# Editing an antibody Fv against a CdiI immunity protein

Target, a CdiI immunity protein domain-containing protein from Pseudomonadota: MTTELRYLDFDYSEDTEGHGTFDAMASTTPDKTPEVRAEIAQVLDWAEATFPHARGALDEGATWDYDLQQTHEDNPRFDTLTLSLSGTADFCAALREQFALG

Starting Fv, heavy chain (HC) and light chain (LC): VH: EVQLVESGGGLVQPGGSLRLSCAASGYNFSSYDIHWVRQAPGKGLEWVGMILPILQWTRFNPNFKDRFTISADTSKNTAYLQMNSLRAEDTAVYYCATDPRIGTNQYYWGQGTLVTVSS VL: DIQMTQSPSSLSASVGDRVTITCKSSQSLTHEIGVHNGLAWYQQKPGKAPKLLIYWANKLASGVPSRFSGSGSGTDFTLTISSLQPEDFATYYCQQAYKYPDTFGQGTKVEIK

Structure prediction before any mutation:
């Protein structure tokens, strides 16, 4: 089942071990921040449901991990959320399929 | 050193309300789920719910969803469990716990705070 | 909800004994794509918070002695203590974190014979 994303647009990179990283940034006016957070939550909830209790350091045997940062600017007012997802080849393939990523 | 310290427990009458706090230190509080787990005297462990602080996103054991809420204040590195409409069966030690993934897969627990619901 | 059933509820053993505790889940804890079982084991001593021993059914948590091991997959899981030590007398809980709500087994109390 494929879910389209409104705010997150991922760029992909891969290391020599076949572990991949998807990086996305969403910069929006603050009134949209709840919608961006909800979309990020949808992605993370999918990851936990699909690879339960498998989050952590990939070099310790985990299947996936994430990093999430938020910054805010006042002039002009923007919130920026940055999501990085990393994982094994199986995780990366599943993520691409779920969210129709190229 | 990762530390979690619960506070706010005490004696409360049935139907009353109480807010528990879980003060966290030694890791990036915003980035990791924090869980509430309770243990009635002489009984086993029961999961209450969790929050991912940066997203303010919660999940609850259905038994508690209508009476309990979980929140977090990232500026104070503190999670909260708001308990309303308390009943005698809510008497328990309440723990908070987290797995901050600091180089190892360890799960850190606080020491717990006792809530007694009694007339 | 996924129900977790431990057995036995209690046992008595001597220092040096091999101890085996089982945990059964009401549905599989293994995702078709994932290789990890969403099953953990905890140790709890009276008046103390639980301590994680095993995660992903068979991975030893940091700082936990190698005499502890976990095995099993799907619905059937086992915690083994290969040579029981005096500090191992405690109550042990399994926990699934495969699907919300997280659930725990009822516990197994290990006592000195």
């Amino acid at each position: 089942m494929t879910t389209e994303l409104r705010y997150l647009d991922f760029d992909y990179s891969e290391d020599t071990e076949g572990h991949g990283t998807f990086d996305a940034m969403a910069s929006t006016t603050p009134d949209k921040t709840p919608e961006v957070r909800a979309e990020i939550a949808q992605v993370l909830d999918w990851a936990e449901a699909t690879f339960p209790h498998a989050r952590g350091a990939l070099d310790e045997g985990a299947t996936w991990d994430y990093d999430l940062q938020q910054t805010h600017e006042d002039n002009p007012r923007f919130d920026t959320l940055t999501l990085s997802l990393s994982g094994t080849a199986d995780f990366c393939a599943a993520l691409r399929e779920q969210f129709a990523l190229g | 050193e990762v530390q979690l310290v619960e506070s706010g427990g005490g004696l409360v009458q049935p139907g009353g309300s109480l807010r528990l706090s879980c003060a966290a230190s030694g890791y990036n509080f915003s980035s990791y789920d924090i869980h509430w787990v309770r243990q009635a005297p002489g009984k086993g462990l029961e999961w209450v719910g969790m929050i991912l602080p940066i997203l303010q996103w919660t999940r609850f054991n259905p038994n508690f969803k209508d009476r309990f809420t979980i929140s977090a204040d990232t500026s104070k590195n503190t999670a909260y469990l708001q308990m309303n409409s308390l009943r005698a069966e809510d008497t328990a030690v309440y723990y908070c716990a987290t797995d901050p993934r600091i180089g190892t897969n360890q799960y850190y627990w606080g020491q717990g705070t006792l809530v007694t619901v009694s007339s | 909800d996924i129900q977790m059933t431990q057995s036995p509820s209690s046992l008595s053993a001597s220092v040096g004994d091999r101890v085996t505790i089982t945990c059964k889940s009401s549905q599989s804890l293994t995702h078709e794509i994932g290789v990890h079982n969403g099953l953990a084991w905890y140790q709890q001593k009276p008046g103390k918070a639980p301590k994680l021993l095993i995660y992903w059914a068979n991975k030893l948590a940091s700082g936990v002695p190698s005499r502890f091991s976990g095995s099993g997959s799907g619905t059937d899981f086992t915690l083994t203590i290969s040579s029981l030590q005096p500090e191992d007398f405690a109550t042990y809980y399994c926990q699934q974190a495969y699907k919300y709500p997280d659930t725990f087994g009822q516990g197994t109390k290990v006592e000195i014979k």

The target site spans a helical face from Arg37 to Thr50, a loop from Phe51 to Ala62, and strands carrying Asp65 to Gln70, Leu81, Ser84 and Ser86. It mixes greasy side chains with many acidic ones and a few basic ones.

All structures and changes in binding here come from computation, not experiment. Antibody residues are numbered sequentially along each chain. Each mutant is built on and compared with the reference, the best design so far. Initially that is the starting Fv, which cannot be placed on the target with confidence.

## 1. HC I54V

HC I54V ranks worse than the reference. Valine shortens this CDR-H2 side chain by one carbon. Neither design docks reliably, so contacts cannot explain the drop.

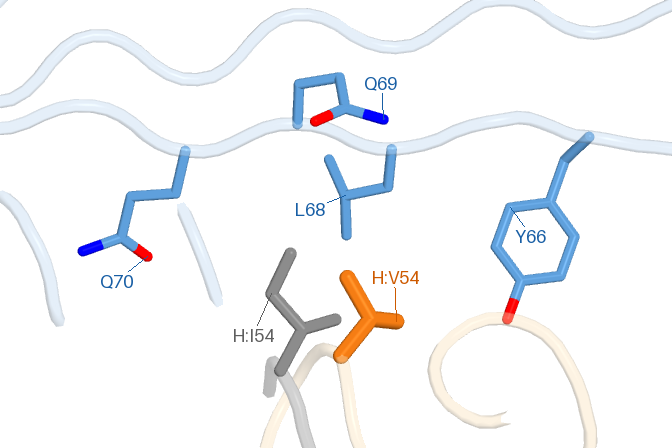
HC I54V near target Tyr66, Leu68, Gln69 and Gln70, with the old side chain gray, the new one orange and target residues blue. The close-ups each come from a single predicted structure, whose polar contacts are dashed; the discussion ignores those that don't recur across predictions.

## 2. HC S31K/G103E

Predicted affinity falls with HC S31K/G103E. The edits put a positive charge in CDR-H1 and a negative one in place of a flexible CDR-H3 glycine. The binding mode stays uncertain, and their effects cannot be separated.

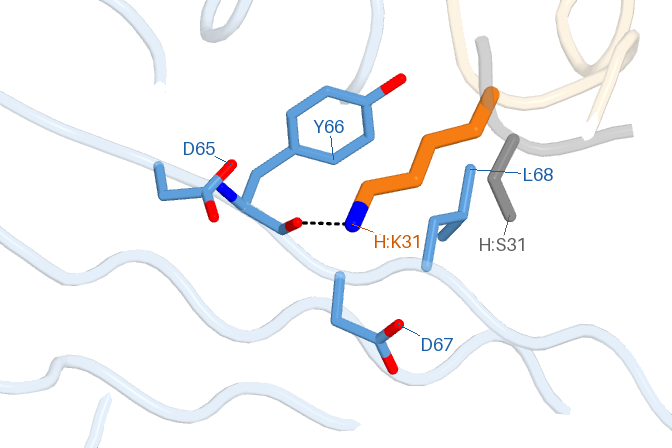
HC S31K with target Asp65, Tyr66, Asp67 and Leu68.

## 3. HC R101L

HC R101L is expected to be a weaker binder. CDR-H3 loses a positive charge that might suit this acidic target, but without a dependable pose that is only a guess.

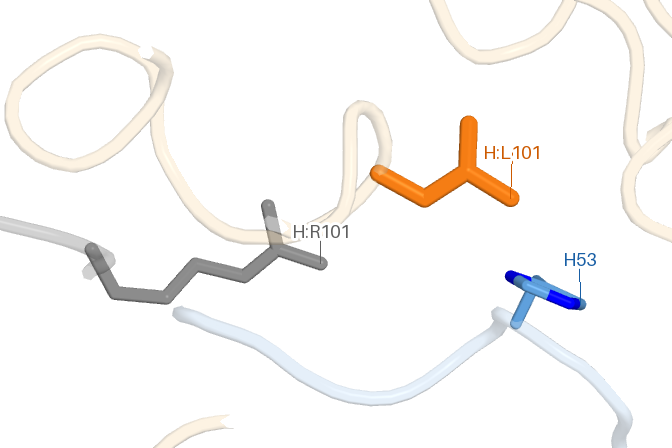
HC R101L and target His53, with the old binder laid onto the new pose.

## 4. HC R59Q/G103I

With HC R59Q/G103I, computed binding goes down. CDR-H2 gives up an arginine and CDR-H3 gains a branched, greasy side chain. There is still no trustworthy interface to interpret.

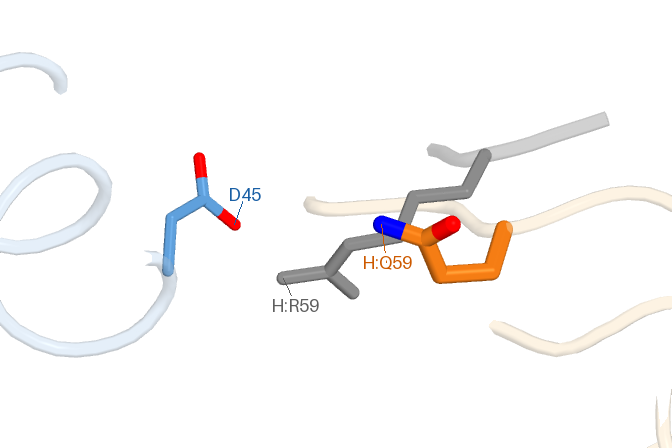
HC R59Q beside target Asp45.

## 5. LC H31K/G38E/Y98F

LC H31K/G38E/Y98F ranks worse. It adds opposite charges to CDR-L1 and removes a hydroxyl from CDR-L3. The Fv's position remains unresolved, leaving the cause unknown.

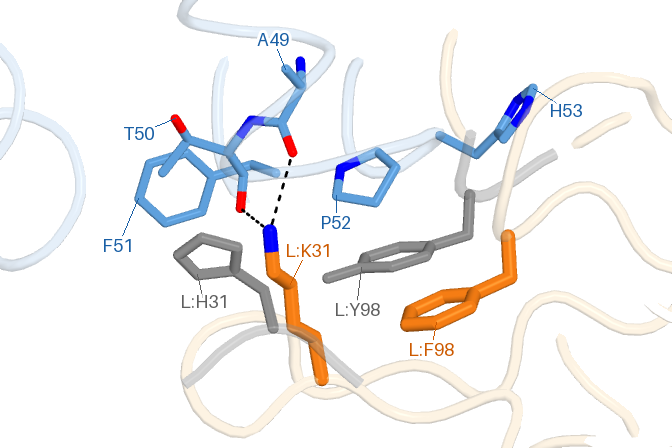
LC H31K and Y98F with target Ala49 through His53.

## 6. HC D99L

Predicted affinity rises sharply with HC D99L, which becomes the reference. The Fv now has a well-defined pose. In CDR-H3, HC Leu99 rests against target Arg55 and hydrogen-bonds to it through the backbone.

An aspartate might seem the natural partner for arginine, but Arg55 forms a salt bridge with HC Asp33 instead. Leucine probably helps by covering the arginine's hydrocarbon stem and removing a charge that is costly to bury.

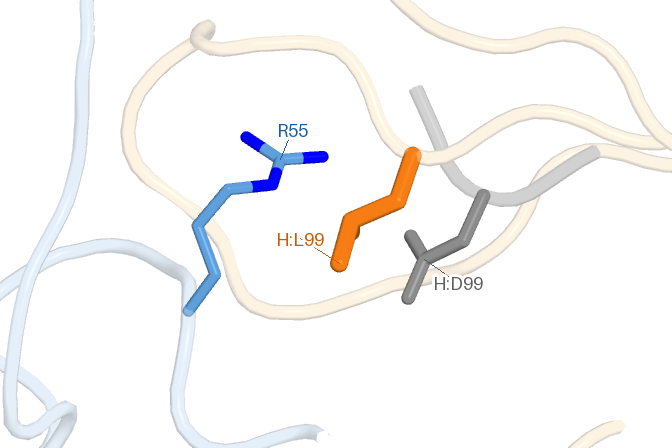
HC D99L next to target Arg55.

## 7. HC S31L/LC H36Q/LC Y100T

HC S31L/LC H36Q/LC Y100T is predicted to bind more weakly. In CDR-H1, leucine keeps the backbone bond to target Tyr66 and the packing on Leu68, but lacks the hydroxyl with which serine bonded to the Leu68 backbone. In CDR-L1, glutamine loses histidine's hydrogen bonds to target Gly61 and Thr63. In CDR-L3, threonine gives up a faint contact with target Glu48.

The bonds from HC Tyr32 to target Asp67 and from HC Asp33 to Arg55 also go. Lost polar pairing plausibly explains the result, though no single edit can be blamed.

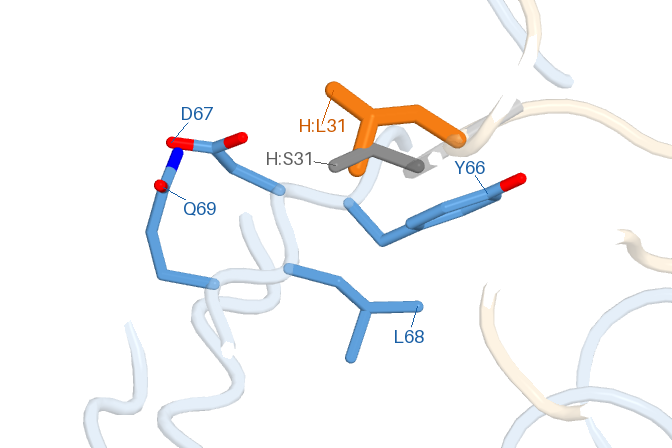
HC S31L with target Tyr66, Asp67, Leu68 and Gln69.

## 8. HC D33Y

Computed binding goes down for HC D33Y. The CDR-H1 aspartate formed a salt bridge with target Arg55, whereas tyrosine only grazes Leu44, Asp45, Glu48 and Tyr66. HC Tyr32 also loses its bond to target Asp67, and HC Trp57 its packing on Asp45. The ring appears to sacrifice a charge pair and disturb its neighbors for little return.

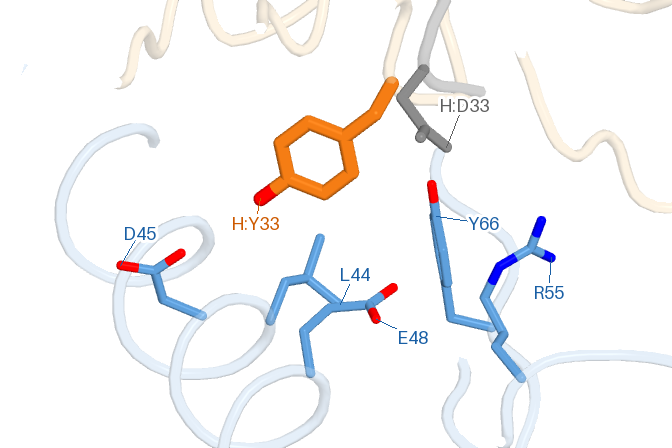
HC D33Y among target Leu44, Asp45, Glu48, Arg55 and Tyr66.

## 9. LC G34V/A97L

LC G34V/A97L ranks about level with the reference and is not kept. Where the CDR-L1 glycine only brushed target Thr50 and Phe51, valine sits against Phe51, Ala54 and Thr63. In CDR-L3, leucine leans on target His53 as alanine did. Other LC residues gain contacts with target Glu48, Phe51 and Asp90, yet the fuller interface brings no predicted benefit.

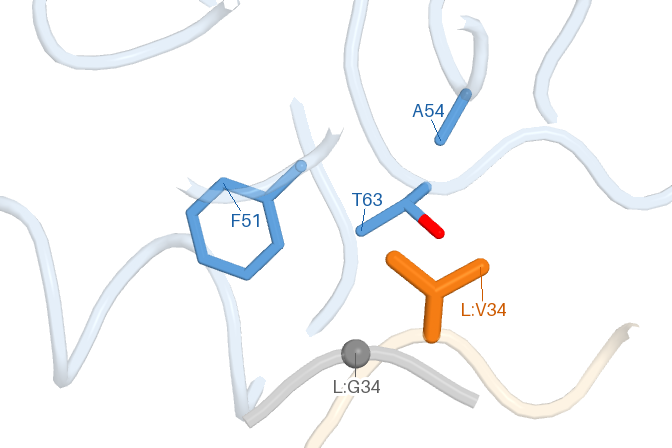
LC G34V with target Phe51, Ala54 and Thr63.

## 10. HC I54L/HC Q56E/LC G34V

HC I54L/HC Q56E/LC G34V is expected to be a stronger binder, and all three edits enter the reference. In CDR-H2, HC Leu54 retains the backbone bond to target Arg37 and the packing on Leu68 and Gln70, but lets go of Gln69. HC Glu56, like the glutamine before it, only skims Arg37, though its charge may offer some attraction.

LC Val34 again fills space beside target Phe51 and Ala54, and LC Ile33 reaches target Asp90. The gain comes despite losing the salt bridge between HC Asp33 and target Arg55. Valine was also present in the neutral mutant 9, so the credit stays with the set.

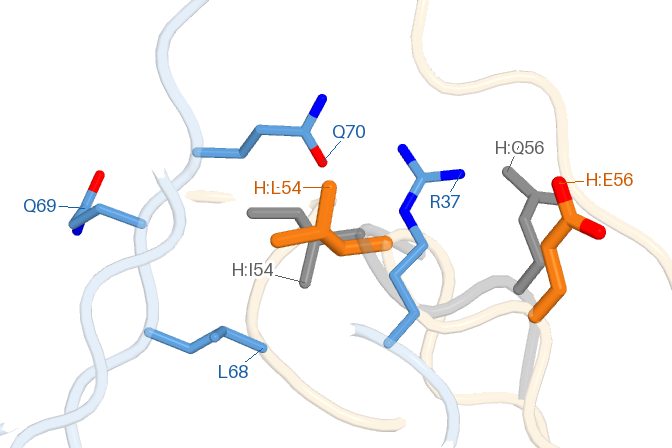
HC I54L and Q56E with target Arg37, Leu68, Gln69 and Gln70.

## 11. HC L55W/R101E/G103W

HC L55W/R101E/G103W ranks far worse, and the model can no longer settle on a pose. HC Leu55 in CDR-H2 had nestled among target Arg37, Ile40, Ala41 and Leu68, a space that may be too tight for tryptophan. In CDR-H3, HC Arg101 had formed a salt bridge with target Asp65, which glutamate would be expected to repel. HC Gly103 lay just within reach of target Ala57 and Glu60, where a large ring could crowd the loop. Any of these could contribute.

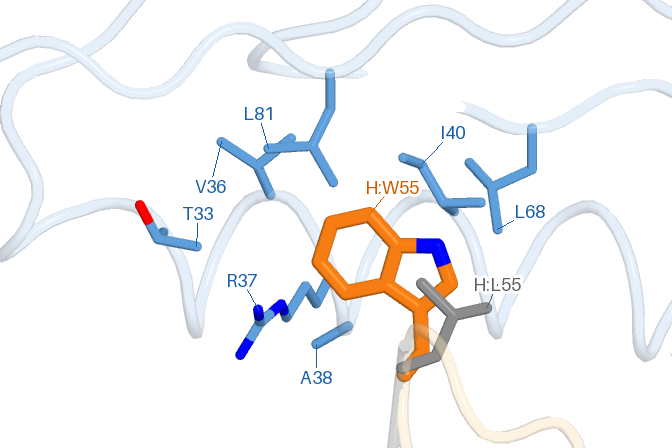
HC L55W with target Arg37, Ile40, Leu68 and their neighbors, the mutant laid onto the earlier design's pose.

## 12. LC H31G/K59R/A97D

Predicted affinity falls for LC H31G/K59R/A97D. Glycine removes the CDR-L1 histidine's hydrogen bond to the target Thr50 backbone and its packing on Pro52. Position 59 in CDR-L2 has no lasting target contact with either side chain.

LC Asp97 adds a hydrogen bond to target His53, but LC Asp102 loses its own, so His53 merely changes partners. HC Glu56 gains a salt bridge to target Arg37 and HC Leu54 regains Gln69, while HC Asn105 leaves Ala57 and LC Ile33 leaves Asp90. The missing histidine is a plausible cause, but is not tested alone.

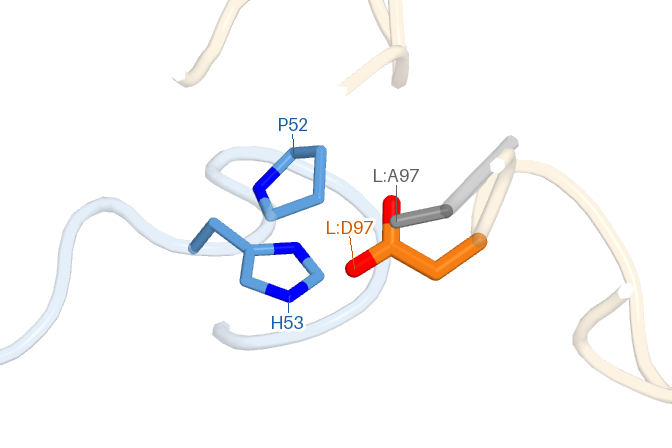
LC A97D with target Pro52 and His53, the old binder laid onto the new pose.

## 13. LC W56V/Y98L

Computed binding goes up with LC W56V/Y98L, and both edits are carried forward. Locally, contact shrinks. The CDR-L2 tryptophan bonded to the target His53 backbone and lay against Ala54, Gly61 and Ala62, while valine makes no stable contact. In CDR-L3, leucine only grazes target Pro52, on which tyrosine had packed.

Elsewhere, HC Asp33 recovers its salt bridge with target Arg55 and bonds to Tyr66 through both backbone and side chain. HC Arg101 loses its salt bridge to target Asp65, and HC Asn105 and LC His31 lose some packing. Smaller LC side chains may let the heavy chain seat better, though which edit matters is unknown.

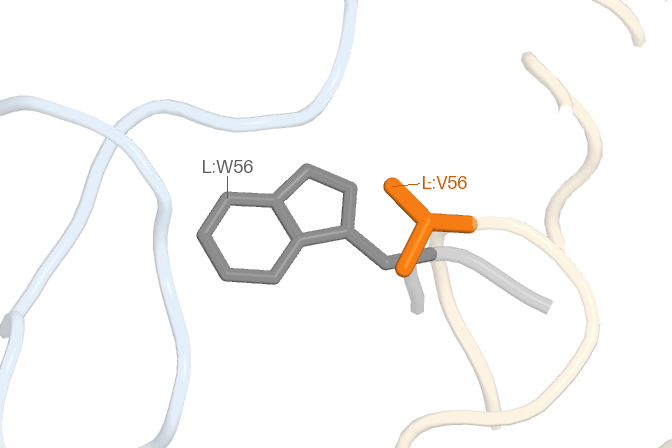
LC W56V, with the old binder laid onto the new pose and no target residue close enough to draw.

## 14. HC L99E/LC A97L

HC L99E/LC A97L is expected to be a much weaker binder. HC Glu99 makes a salt bridge with target Arg55, but gives up leucine's packing and backbone bond and sits close to the like charge of target Glu48. HC Asp33 loses Arg55 and its backbone bond to Tyr66, and HC Tyr32 loses Asp67. New contacts from HC Ile102 and LC Leu98 do not compensate.

LC Leu97 still rests on target His53 and was tolerated in mutant 9, so the glutamate is the likelier cause. This fits the gain from removing aspartate at the same position.

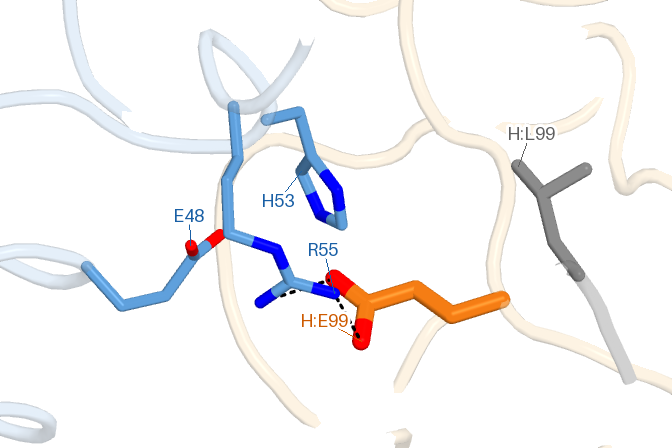
HC L99E with target Glu48, His53 and Arg55, the old binder laid onto the new pose.

## 15. LC I33N

LC I33N leaves predicted affinity essentially unchanged, and the reference stays. The CDR-L1 isoleucine had only a glancing contact with target Thr50, and asparagine has no persistent one, suggesting a peripheral position. HC Asp33 loses its bonds to target Tyr66 and HC Leu52 its packing on Leu68, with no evident cost.

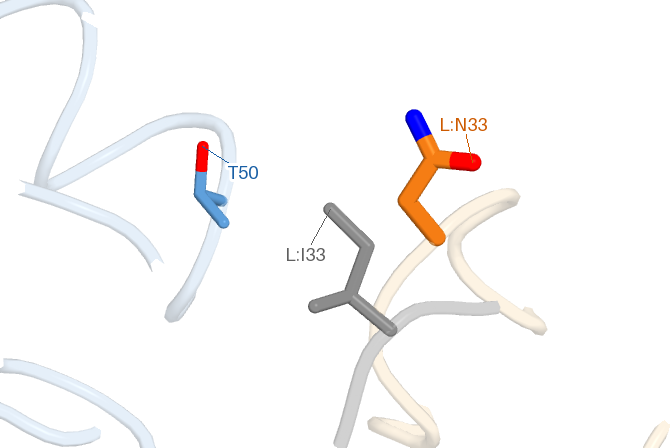
LC I33N near target Thr50.

## 16. HC L99E/HC T104S/LC A97L

Computed binding drops steeply with HC L99E/HC T104S/LC A97L. The pose shifts, and HC Glu99 again lies near target Glu48, now bonding to His53 instead of Arg55. In CDR-H3, serine loses threonine's light touch on target Gly56 and Ala57.

LC Leu97 adds a backbone bond to target His53, HC Arg101 regains its salt bridge with Asp65, and HC Ile102 picks up Ala54 and Arg55. However, CDR-H1 loses bonds to target Tyr66 and Asp67. An acid beside Glu48 again looks like the main liability.

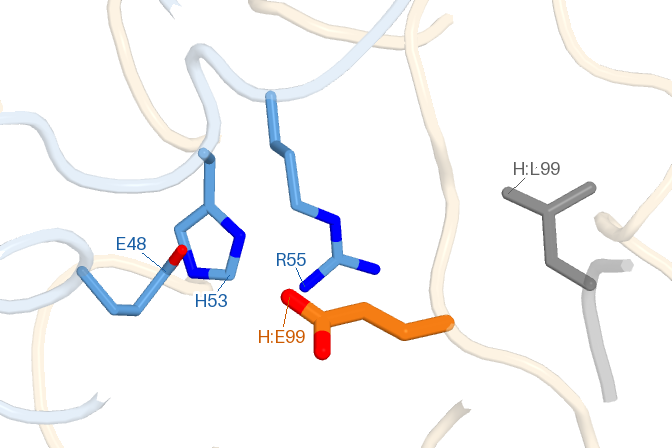
HC L99E with target Glu48, His53 and Arg55, the old binder overlaid on the new pose.

## 17. HC P100S/LC H31G

HC P100S/LC H31G ranks much worse and has no reliable pose. HC Pro100 made no regular target contact, but its rigid ring may hold CDR-H3 in shape between Leu99 and Arg101. LC His31 had packed on target Thr50 and bonded to its backbone, which glycine's lack of a side chain would prevent. H31G also appears in mutant 12, but never alone, so the blame cannot be divided.

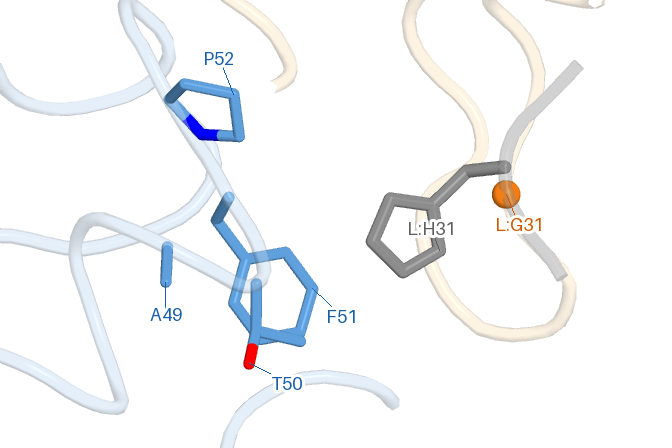
LC H31G with target Ala49, Thr50, Phe51 and Pro52.

## 18. HC R101K

HC R101K ranks about the same, so arginine is retained. Lysine keeps the positive charge and the packing on target Asp65 but drops the hydrogen bond to Ser86, and HC Leu52 loses contact with target Leu68. Alongside the leucine and glutamate mutants, this suggests that a long, basic side chain matters more than the Ser86 bond.

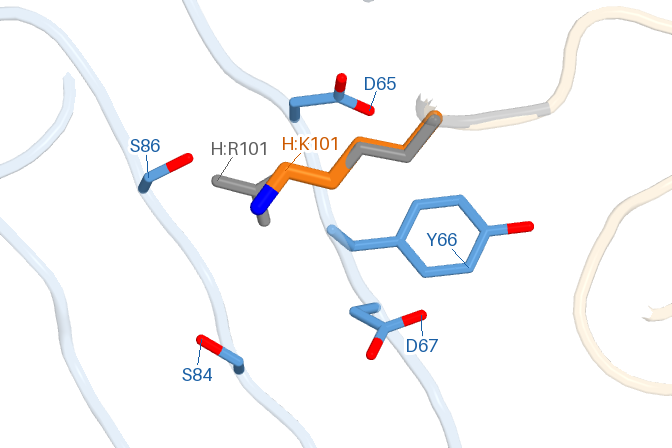
HC R101K with target Asp65, Tyr66, Asp67, Ser84 and Ser86.

## The best design and what the target favors

Mutant 13 is the best overall, combining HC I54L/Q56E/D99L with LC G34V/W56V/Y98L. It ranks far above the starting Fv and has a confidently predicted interface.

Its sequence: VH: EVQLVESGGGLVQPGGSLRLSCAASGYNFSSYDIHWVRQAPGKGLEWVGMILPLLEWTRFNPNFKDRFTISADTSKNTAYLQMNSLRAEDTAVYYCATLPRIGTNQYYWGQGTLVTVSS VL: DIQMTQSPSSLSASVGDRVTITCKSSQSLTHEIVVHNGLAWYQQKPGKAPKLLIYVANKLASGVPSRFSGSGSGTDFTLTISSLQPEDFATYYCQQALKYPDTFGQGTKVEIK

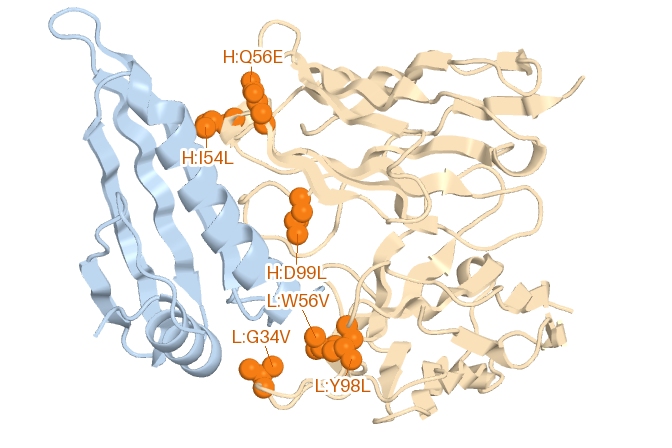
The final complex, with the target pale blue, the binder pale orange and side chains that differ from the start as orange spheres.

The predictions most clearly favor leucine at HC 99 against target Arg55, with HC Asp33 supplying the countercharge. In CDR-H1, they favor keeping polar groups along the target strand: HC Ser31 bonds to Tyr66 and Leu68, Tyr32 to Asp67, and Asn28 to Gln69.

CDR-H2 supplies a greasy surface. HC Leu52, Leu54 and Leu55 gather around target Leu68, while Leu55 and Trp57 cover the helix from Arg37 to Asp45. Basic side chains appear to suit the acidic spots, with HC Arg59 at target Asp45 and arginine or lysine at HC 101 beside Asp65.

The target loop is held by HC Asn105 at Gly56, Ala57 and Glu60, and by the light chain. LC His31 meets Thr50, Val34 meets Phe51, Gln95 and Ala97 meet His53, and Tyr55 and Ser62 bond along Glu60 to Ala62. Smaller side chains at LC 56 and 98 are favored as a pair, and LC 33 accepts a polar replacement.

The predictions argue against an acid at HC 99 and tyrosine at HC 33. On the weaker evidence of combined edits, they also disfavor tryptophan at HC 55 and 103, an acid at HC 101, and losing HC Ser31, HC Pro100 or LC His31. Extra contacts alone do not reliably raise predicted affinity.